Binder edits against a DUF4298 domain-containing protein

The target is a DUF4298 domain-containing protein from Pseudomonadota, and the sequence used here may be just one domain of it.

Target sequence: MLSEQRLQQIAKMENILNQAEALMAEMEALQEKWQALQPEMGELFEYYFNGDWREDYAAFDEGEIPAGTPCGVLSEDAVYNLVASQQGIAETWIELAEKVQK

Starting design, a 74-residue minibinder: NSLREARKKLLEKEIELLKIMKSDFEWRYDRVVKKYNEGGGANSEEYEAKMAHLESMIKLADSEIASAREKLAQ

Modelled complex:
């Protein structure tokens, strides 16, 4: 029979393993969703950086968009915040990859 | 190595995007000033709030560019 101290250590390690496995499954699911959304995010960024965003913003600013039209994409900060968020997440994941290297 | 190169490319892209986004904030700032002046200063509280917000976003973009450049120098 193993000591109570060794059994407590086994239980602690089992709990850590269970938490780590659950977290890895969640990360894999989120990564798949992020990868799948990349073409559509690319379309949004093309619209903003190289497309009609400024013209549509000016039309919005002049009251030329019908009331009730969802246009949060033309809000002052929406695309900026999205770009900044993606860049920050990508930077952190590079840091995590560096920590995992053998 | 490949992770170091990936980090540098990410930072270089960030700086490029921040410069363009800063230019968009500046363009919007100029529009707000123009509308305020064309209206003879009417609705000053609304226009001043918009100008202050855009100024804060321009400063934030400059700060983030500086931070990214510092990281590249390391």
């Amino acid at each position: 029979m193993l000591s109570e101290q060794r059994l407590q250590q086994i239980a602690k390690m089992e709990n850590i393993l269970n938490q780590a496995e659950a977290l890895m499954a969640e990360m894999e699911a989120l990564q798949e969703k992020w990868q799948a959304l990349q073409p559509e995010m690319g379309e949004l960024f093309e619209y903003y950086f190289n497309g009609d965003w400024r013209e549509d913003y000016a039309a919005f600013d002049e009251g030329e968009i019908p009331a009730g039209t969802p246009c949060g994409v033309l809000s002052e900060d929406a695309v900026y915040n999205l770009v900044a968020s993606q860049q920050g997440i990508a930077e952190t994941w590079i840091e995590l990859a560096e920590k995992v290297q053998k | 190595n490949s992770l170091r190169e990936a980090r540098k490319k990410l930072l270089e892209k960030e700086i490029e995007l921040l410069k363009i986004m800063k230019s968009d904030f500046e363009w919007r700032y100029d529009r707000v000033v123009k509308k305020y002046n064309e209206g003879g200063g009417a609705n000053s509280e609304e226009y001043e709030a918009k100008m202050a917000h855009l100024e804060s976003m321009i400063k934030l973009a400059d700060s983030e560019i500086a931070s990214a450049r510092e990281k590249l120098a390391q």

The site is mostly helical. Target F45, Y48, F49, Y80 and V83 give it an aromatic and hydrophobic middle. To one side lie target W53, R54, Y57 and the acidic D61 and E62, with E76 and D77 in a loop; to the other, a helix runs on through Q87, E91 and I94 to Q101. The binder lays helix 1 along this surface, while helix 2 sits mainly around target Y80.

All structures and outcomes here are computed predictions, not laboratory measurements. Each mutant is compared with the parent, the best design up to that point. Edits are always in the binder, and target residues are labelled as such.

1. I20K leaves predicted binding about the same, and the parent stays. On helix 1, I20 rests against target F49. Lysine keeps that contact, presumably through the hydrocarbon part of its side chain, but brings a positive charge near target R54. L17 also picks up target Q87. The position seems to tolerate a charge while the ring contact survives.

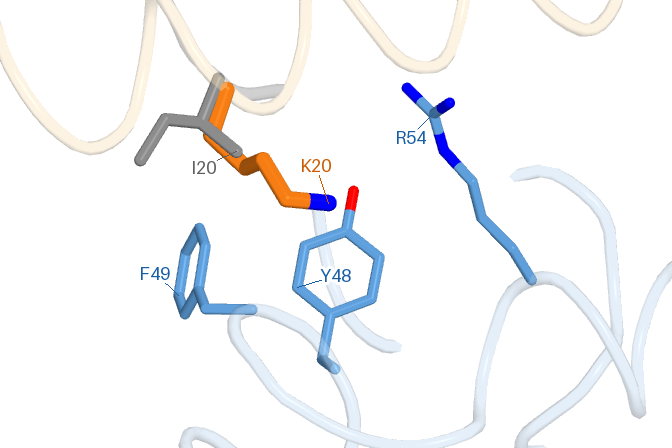
I20K beside target Y48, F49 and R54, with the old side chain in gray, the new one in orange and target residues in blue. These views use one predicted model apiece and draw its polar contacts as dashes; the text follows the consensus of the predictions, so the two can differ.

2. With R31Q, predicted binding is weaker, so the edit is dropped. R31, toward the end of helix 1, lies against target A58 and forms salt bridges with target D61 and E62. The glutamine cannot be placed with confidence, leaving its contacts uncertain. Losing a long, positive side chain opposite these acids is the likely cost.

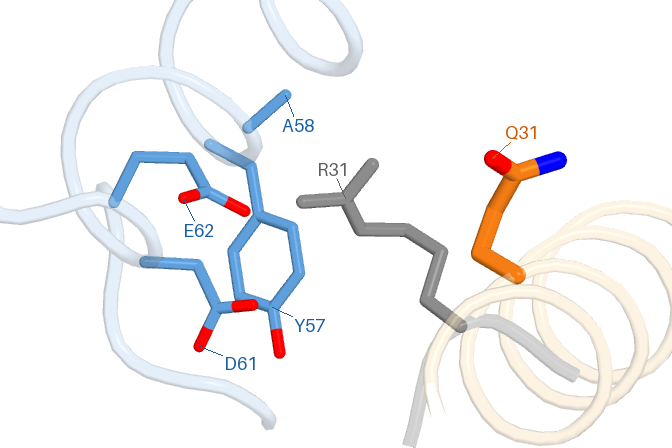
R31Q with target Y57, A58, D61 and E62.

3. K35E+M57A weakens predicted binding and is not kept. K35 makes salt bridges with target D61 and E62 and a hydrogen bond to the D61 backbone; glutamate instead sets acid against acid. On helix 2, alanine gives up the contact of M57 with target Y80. The hydrogen bond from H53 to target D77 and the contact of M21 with target Y48 also go, though L17 gains target Q87. Charge repulsion and lost packing are both plausible causes, and this mutant cannot separate them.

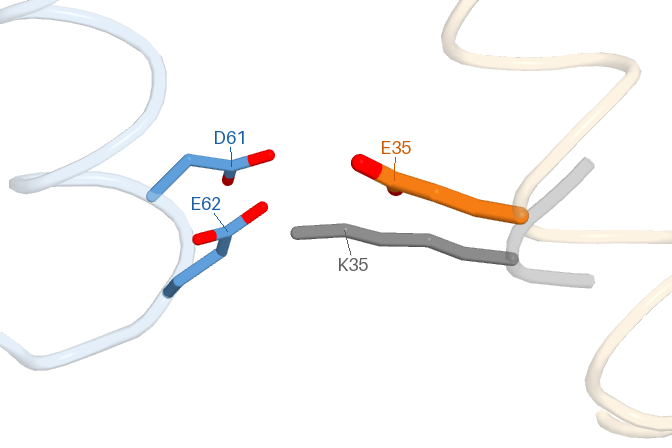
K35E with target D61 and E62.

4. Predicted binding is weaker for A6Y+M21V, and the parent stands. Position 6 only grazes target I94, whether alanine or tyrosine. M21, in the middle of helix 1, reaches target Y48, F49, Y80 and V83, whereas the shorter valine retains only F49 and Y80. Further off, L10, K35 and K71 lose polar links to the target. Poorer filling of the hydrophobic middle is a reasonable explanation, though A6Y may contribute.

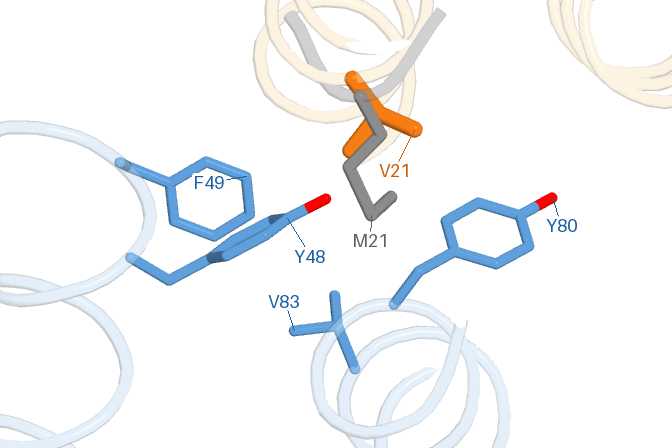
M21V among target Y48, F49, Y80 and V83.

5. L17R+E64H gives stronger predicted binding and becomes the parent. L17 on helix 1 touches target F49, and arginine extends the contact to target F45. Its long chain and flat, charged tip are well suited to lying against aromatic rings. On helix 2, histidine preserves the hydrogen bond that E64 makes to target Y80 and also packs against that residue. L10 and E14 gain packing with target Q87, and L18 with target Y80. Either edit, or both, could supply the gain.

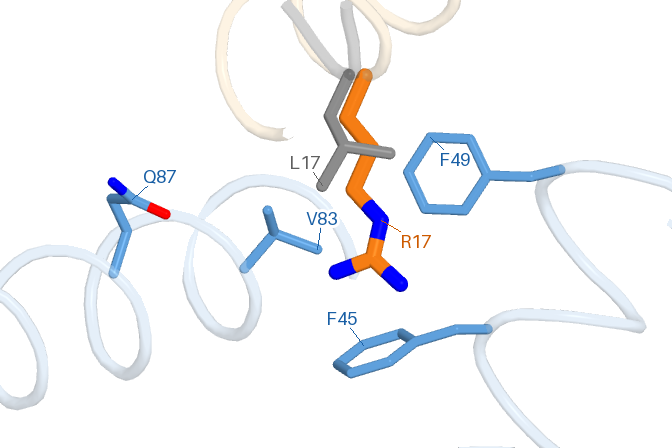
L17R with target F45, F49, V83 and Q87.

6. For R7K+R28M, predicted binding is much stronger, and both edits are carried forward. Near the start of helix 1, lysine lies against target I94 just as arginine does. In the parent, R28 contacts target W53 and Y57; methionine keeps these and adds target E76. L54 also comes against target E76, while S23 loses a hydrogen bond to target R54 and R31 some packing with target D61. A flexible, uncharged side chain may fit beside these aromatics better than arginine, but the contact changes are modest for so large an effect, and neither edit is tested alone.

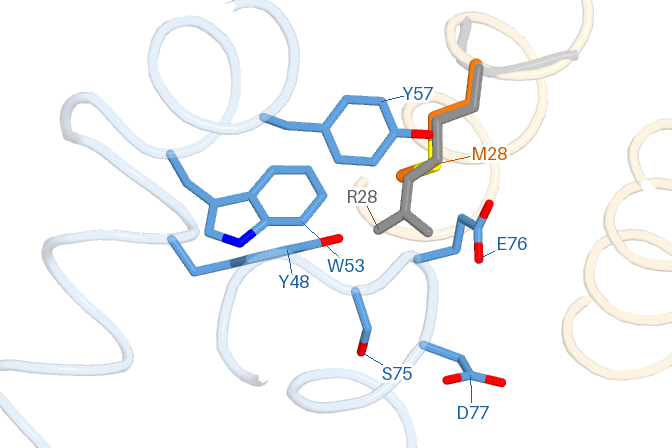
R28M with target Y48, W53, Y57 and E76.

7. L10F+L11I makes predicted binding weaker and is discarded. L10 on helix 1 sits against target Q87, A90 and E91, and phenylalanine adds target I94. Position 11 goes from brushing target Q87 and E91 to having no consistent contact. Meanwhile L3 loses target A97 and W27 loses target A58. The larger ring may shift the helix, or the β-branched isoleucine may suit it less well; the contacts do not settle which.

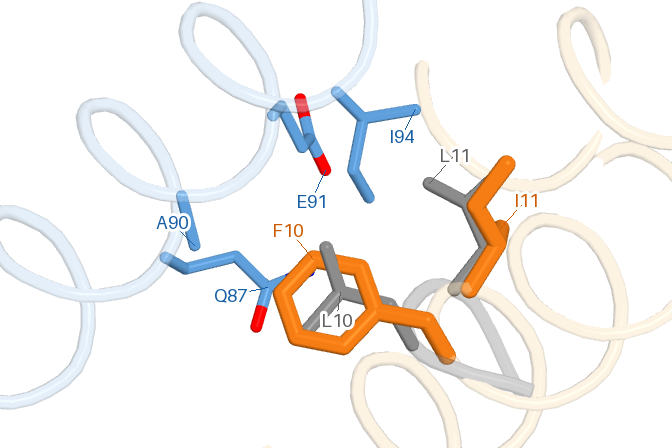
L10F+L11I with target Q87, A90, E91 and I94.

8. K7R+S23D makes no clear difference to predicted binding, so the parent is retained. The restored arginine meets target I94 as lysine does. S23 has a backbone hydrogen bond with target R54, whereas aspartate hardly reaches that residue and forms no salt bridge despite its opposite charge. Position 7 appears to accept either basic residue, which hints that R28M matters more in mutant 6, although S23D could mask an effect here.

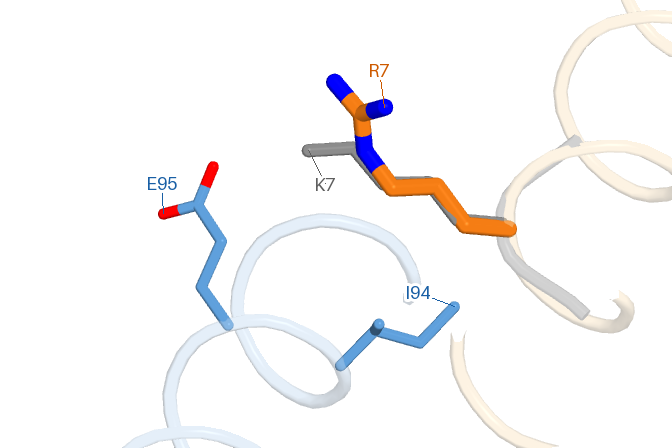
K7R with target I94 and E95.

9. Predicted binding weakens with W27D, which is rejected. The large ring of W27, on helix 1, covers target R54, Y57 and A58. Aspartate holds no stable contact, and the backbone hydrogen bonds linking S23 to target R54 and K35 to target D61 disappear too. A nearby arginine evidently does not make this a good place for a short acid; the patch seems to need broad packing.

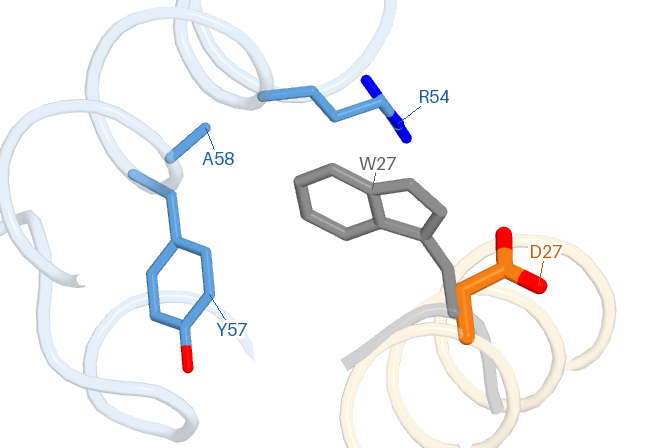
W27D with target R54, Y57 and A58.

10. L3H+L54V is predicted to bind more weakly and is set aside. At the tip of helix 1, histidine keeps the contacts of L3 with target A97 and E98 and adds packing and a hydrogen bond with target Q101. On helix 2, valine scarcely reaches target E76, against which L54 rests. That lost packing may outweigh the new bond, or histidine may itself be a poor replacement for leucine.

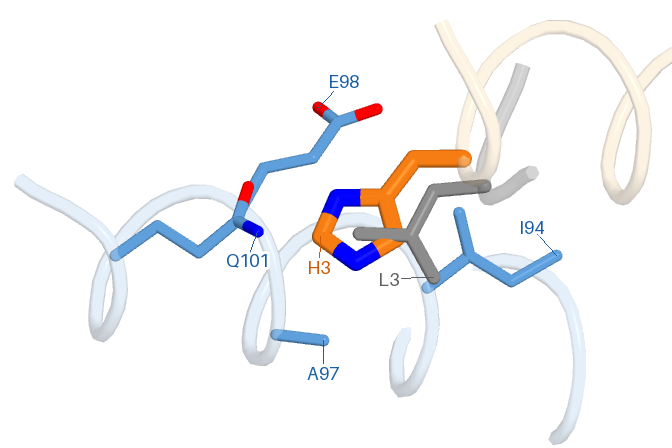
L3H with target I94, A97, E98 and Q101.

11. With S23E+F25N, predicted binding is much weaker, and the parent is unchanged. Glutamate keeps the backbone hydrogen bond between position 23 and target R54 but adds no salt bridge. F25 on helix 1 lies against target Y80, while asparagine leaves that ring and only skims target E76. On helix 2, H53 loses its hydrogen bond to target D77 and A61 its packing with target Y80. Since an acid at 23 is tolerated in mutant 8, losing the phenylalanine is the likelier cause, though it is not isolated.

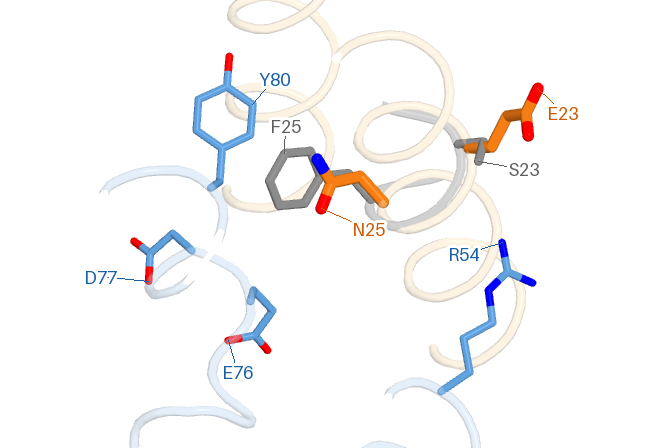
S23E+F25N with target R54, E76, D77 and Y80.

12. E14Y strengthens predicted binding, and this mutant is the new parent. E14 on helix 1 touches and hydrogen-bonds to target Q87, but sits close to the like charge of target E91. Tyrosine gives up the hydrogen bond and spreads over target V83, A84 and Q87. The gain belongs to this one edit, and probably comes from covering nonpolar surface, relieving repulsion, or both.

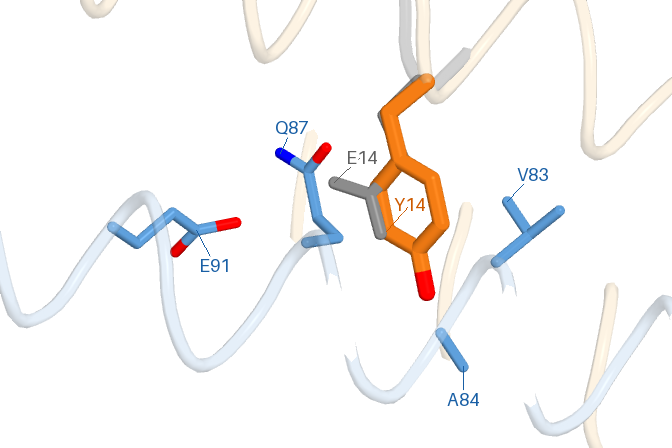
E14Y with target V83, A84, Q87 and E91.

13. Predicted binding holds about level with M57R+H64N, and neither edit is adopted. On helix 2, arginine retains the contacts of M57 with target D77 and Y80, adding a salt bridge to D77 and a hydrogen bond to target N81. Asparagine keeps the hydrogen bond of H64 to target Y80 but not its packing. A61 loses packing there too, while S23 gains a hydrogen bond to target R54. The polar gains may offset the packing losses, or both may matter little.

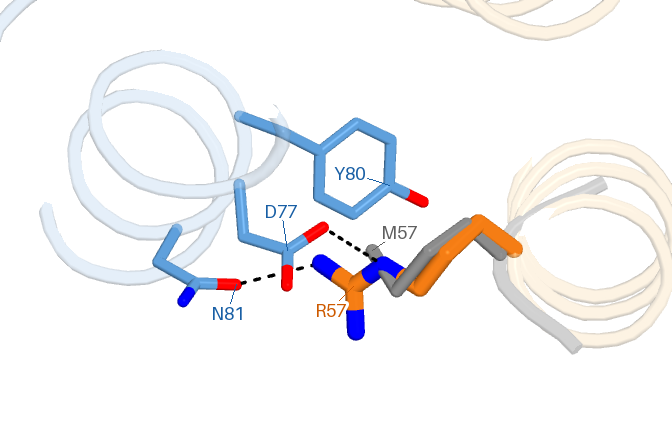
M57R with target D77, Y80 and N81.

14. A61G leaves predicted binding essentially unchanged, so alanine stays. A61 on helix 2 touches target Y80 and has a backbone hydrogen bond with it; glycine makes only glancing contact. S23 loses its backbone bond with target R54 and W27 loses target A58, while R31 gains packing with target D61. The alanine methyl group appears to contribute little.

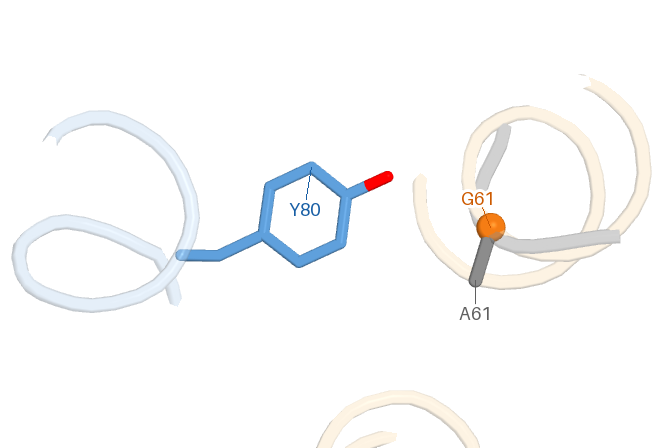
A61G next to target Y80.

15. For L11F+A61L, predicted binding is weaker, and the parent carries on. Phenylalanine turns the marginal contact at position 11 into packing against target E91. Leucine still touches target Y80 but lacks the backbone hydrogen bond of A61. M21, S23 and F25 gain contacts, yet Y14 loses target A84 and H64 loses its packing with target Y80. Added bulk at either position may displace useful neighbours.

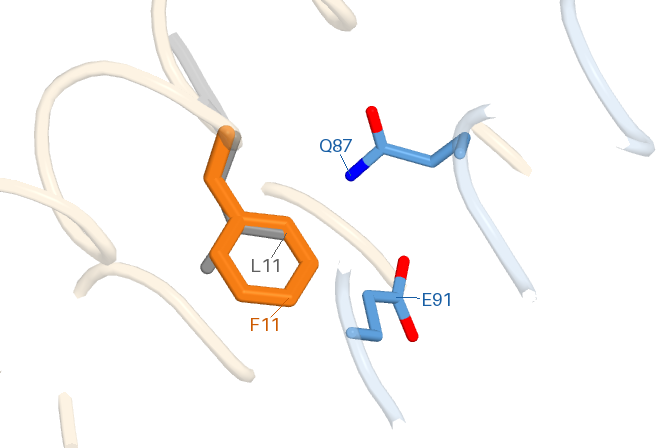
L11F with target Q87 and E91.

16. W27P leads to weaker predicted binding and is not taken forward. Proline keeps none of the tryptophan's contacts with target R54, Y57 and A58. S23 also loses its backbone bond with target R54, and R31 its contact with target A58. Proline may distort helix 1, but aspartate also weakens predicted binding here, so the missing ring is the simplest shared explanation.

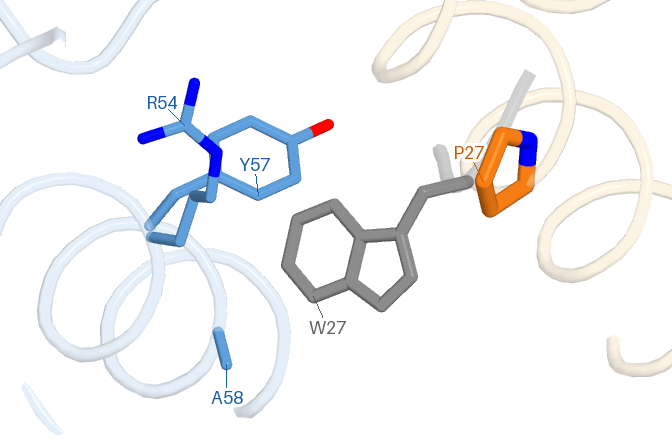
W27P with target R54, Y57 and A58.

17. Y14W is predicted to bind about as well as the parent, which keeps its tyrosine. Tryptophan lies over the same target V83, A84 and Q87. Either aromatic ring seems to serve, with no apparent need for the tyrosine hydroxyl and no reward for extra size.

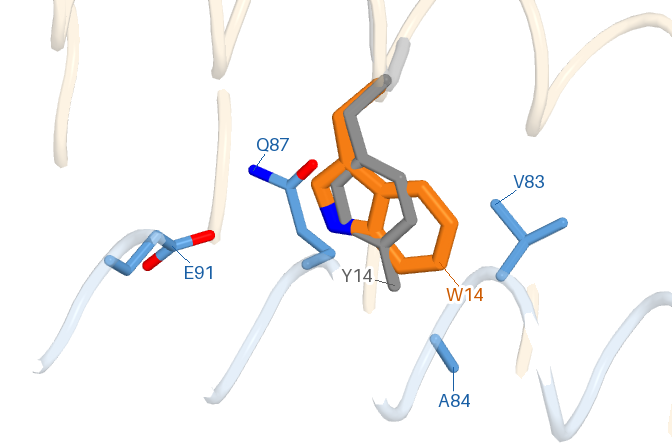
Y14W with target V83, A84, Q87 and E91.

The best design overall is mutant 12, carrying R7K+E14Y+L17R+R28M+E64H. Its predicted binding is much stronger than that of the starting design, and its interface is modelled with confidence.

Final sequence: NSLREAKKKLLEKYIERLKIMKSDFEWMYDRVVKKYNEGGGANSEEYEAKMAHLESMIKLADSHIASAREKLAQ

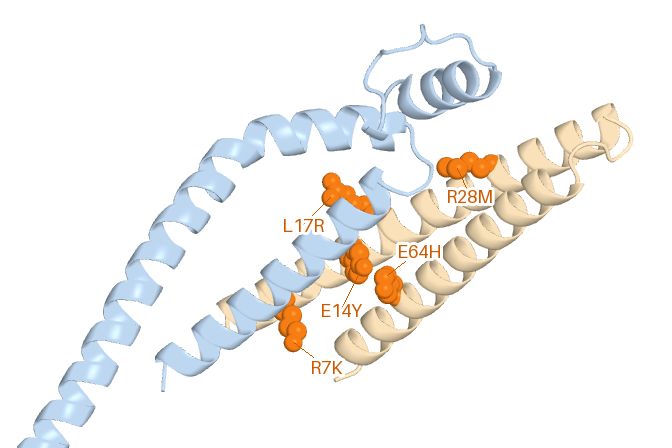
The final complex, with the target in pale blue, the binder in pale orange and the side chains that differ from the start as orange spheres.

The predictions favor a binder that covers this target's aromatic and nonpolar surface with large side chains from helix 1. The clearest support, from single edits, is for tryptophan at 27 over target R54, Y57 and A58, tyrosine or tryptophan at 14 over target V83, A84 and Q87, and arginine at 31 facing target D61 and E62.

Paired edits give less certain support to M21 in the hydrophobic middle, F25 and H64 against target Y80, M28 beside target W53 and Y57, R17 along target F45 and F49, and a positive K35 at the acidic patch. Leucines at 3, 10 and 54 are reasonable to keep. Binder D24 bonds to target Y48 and R54 in both the starting and final models, but is untested. There appears to be room for variation at binder positions 7 and 20, and for either alanine or glycine at 61.

The predictions argue against shrinking the large packing residues, removing positive charge opposite target D61 and E62, or placing an acid at 14 near target E91. Extra bulk at 10, 11 or 61 also calls for caution, as it appears only in mutants with weaker predicted binding. A new hydrogen bond or salt bridge brings no predicted gain in the mutants that give up packing elsewhere at the same time.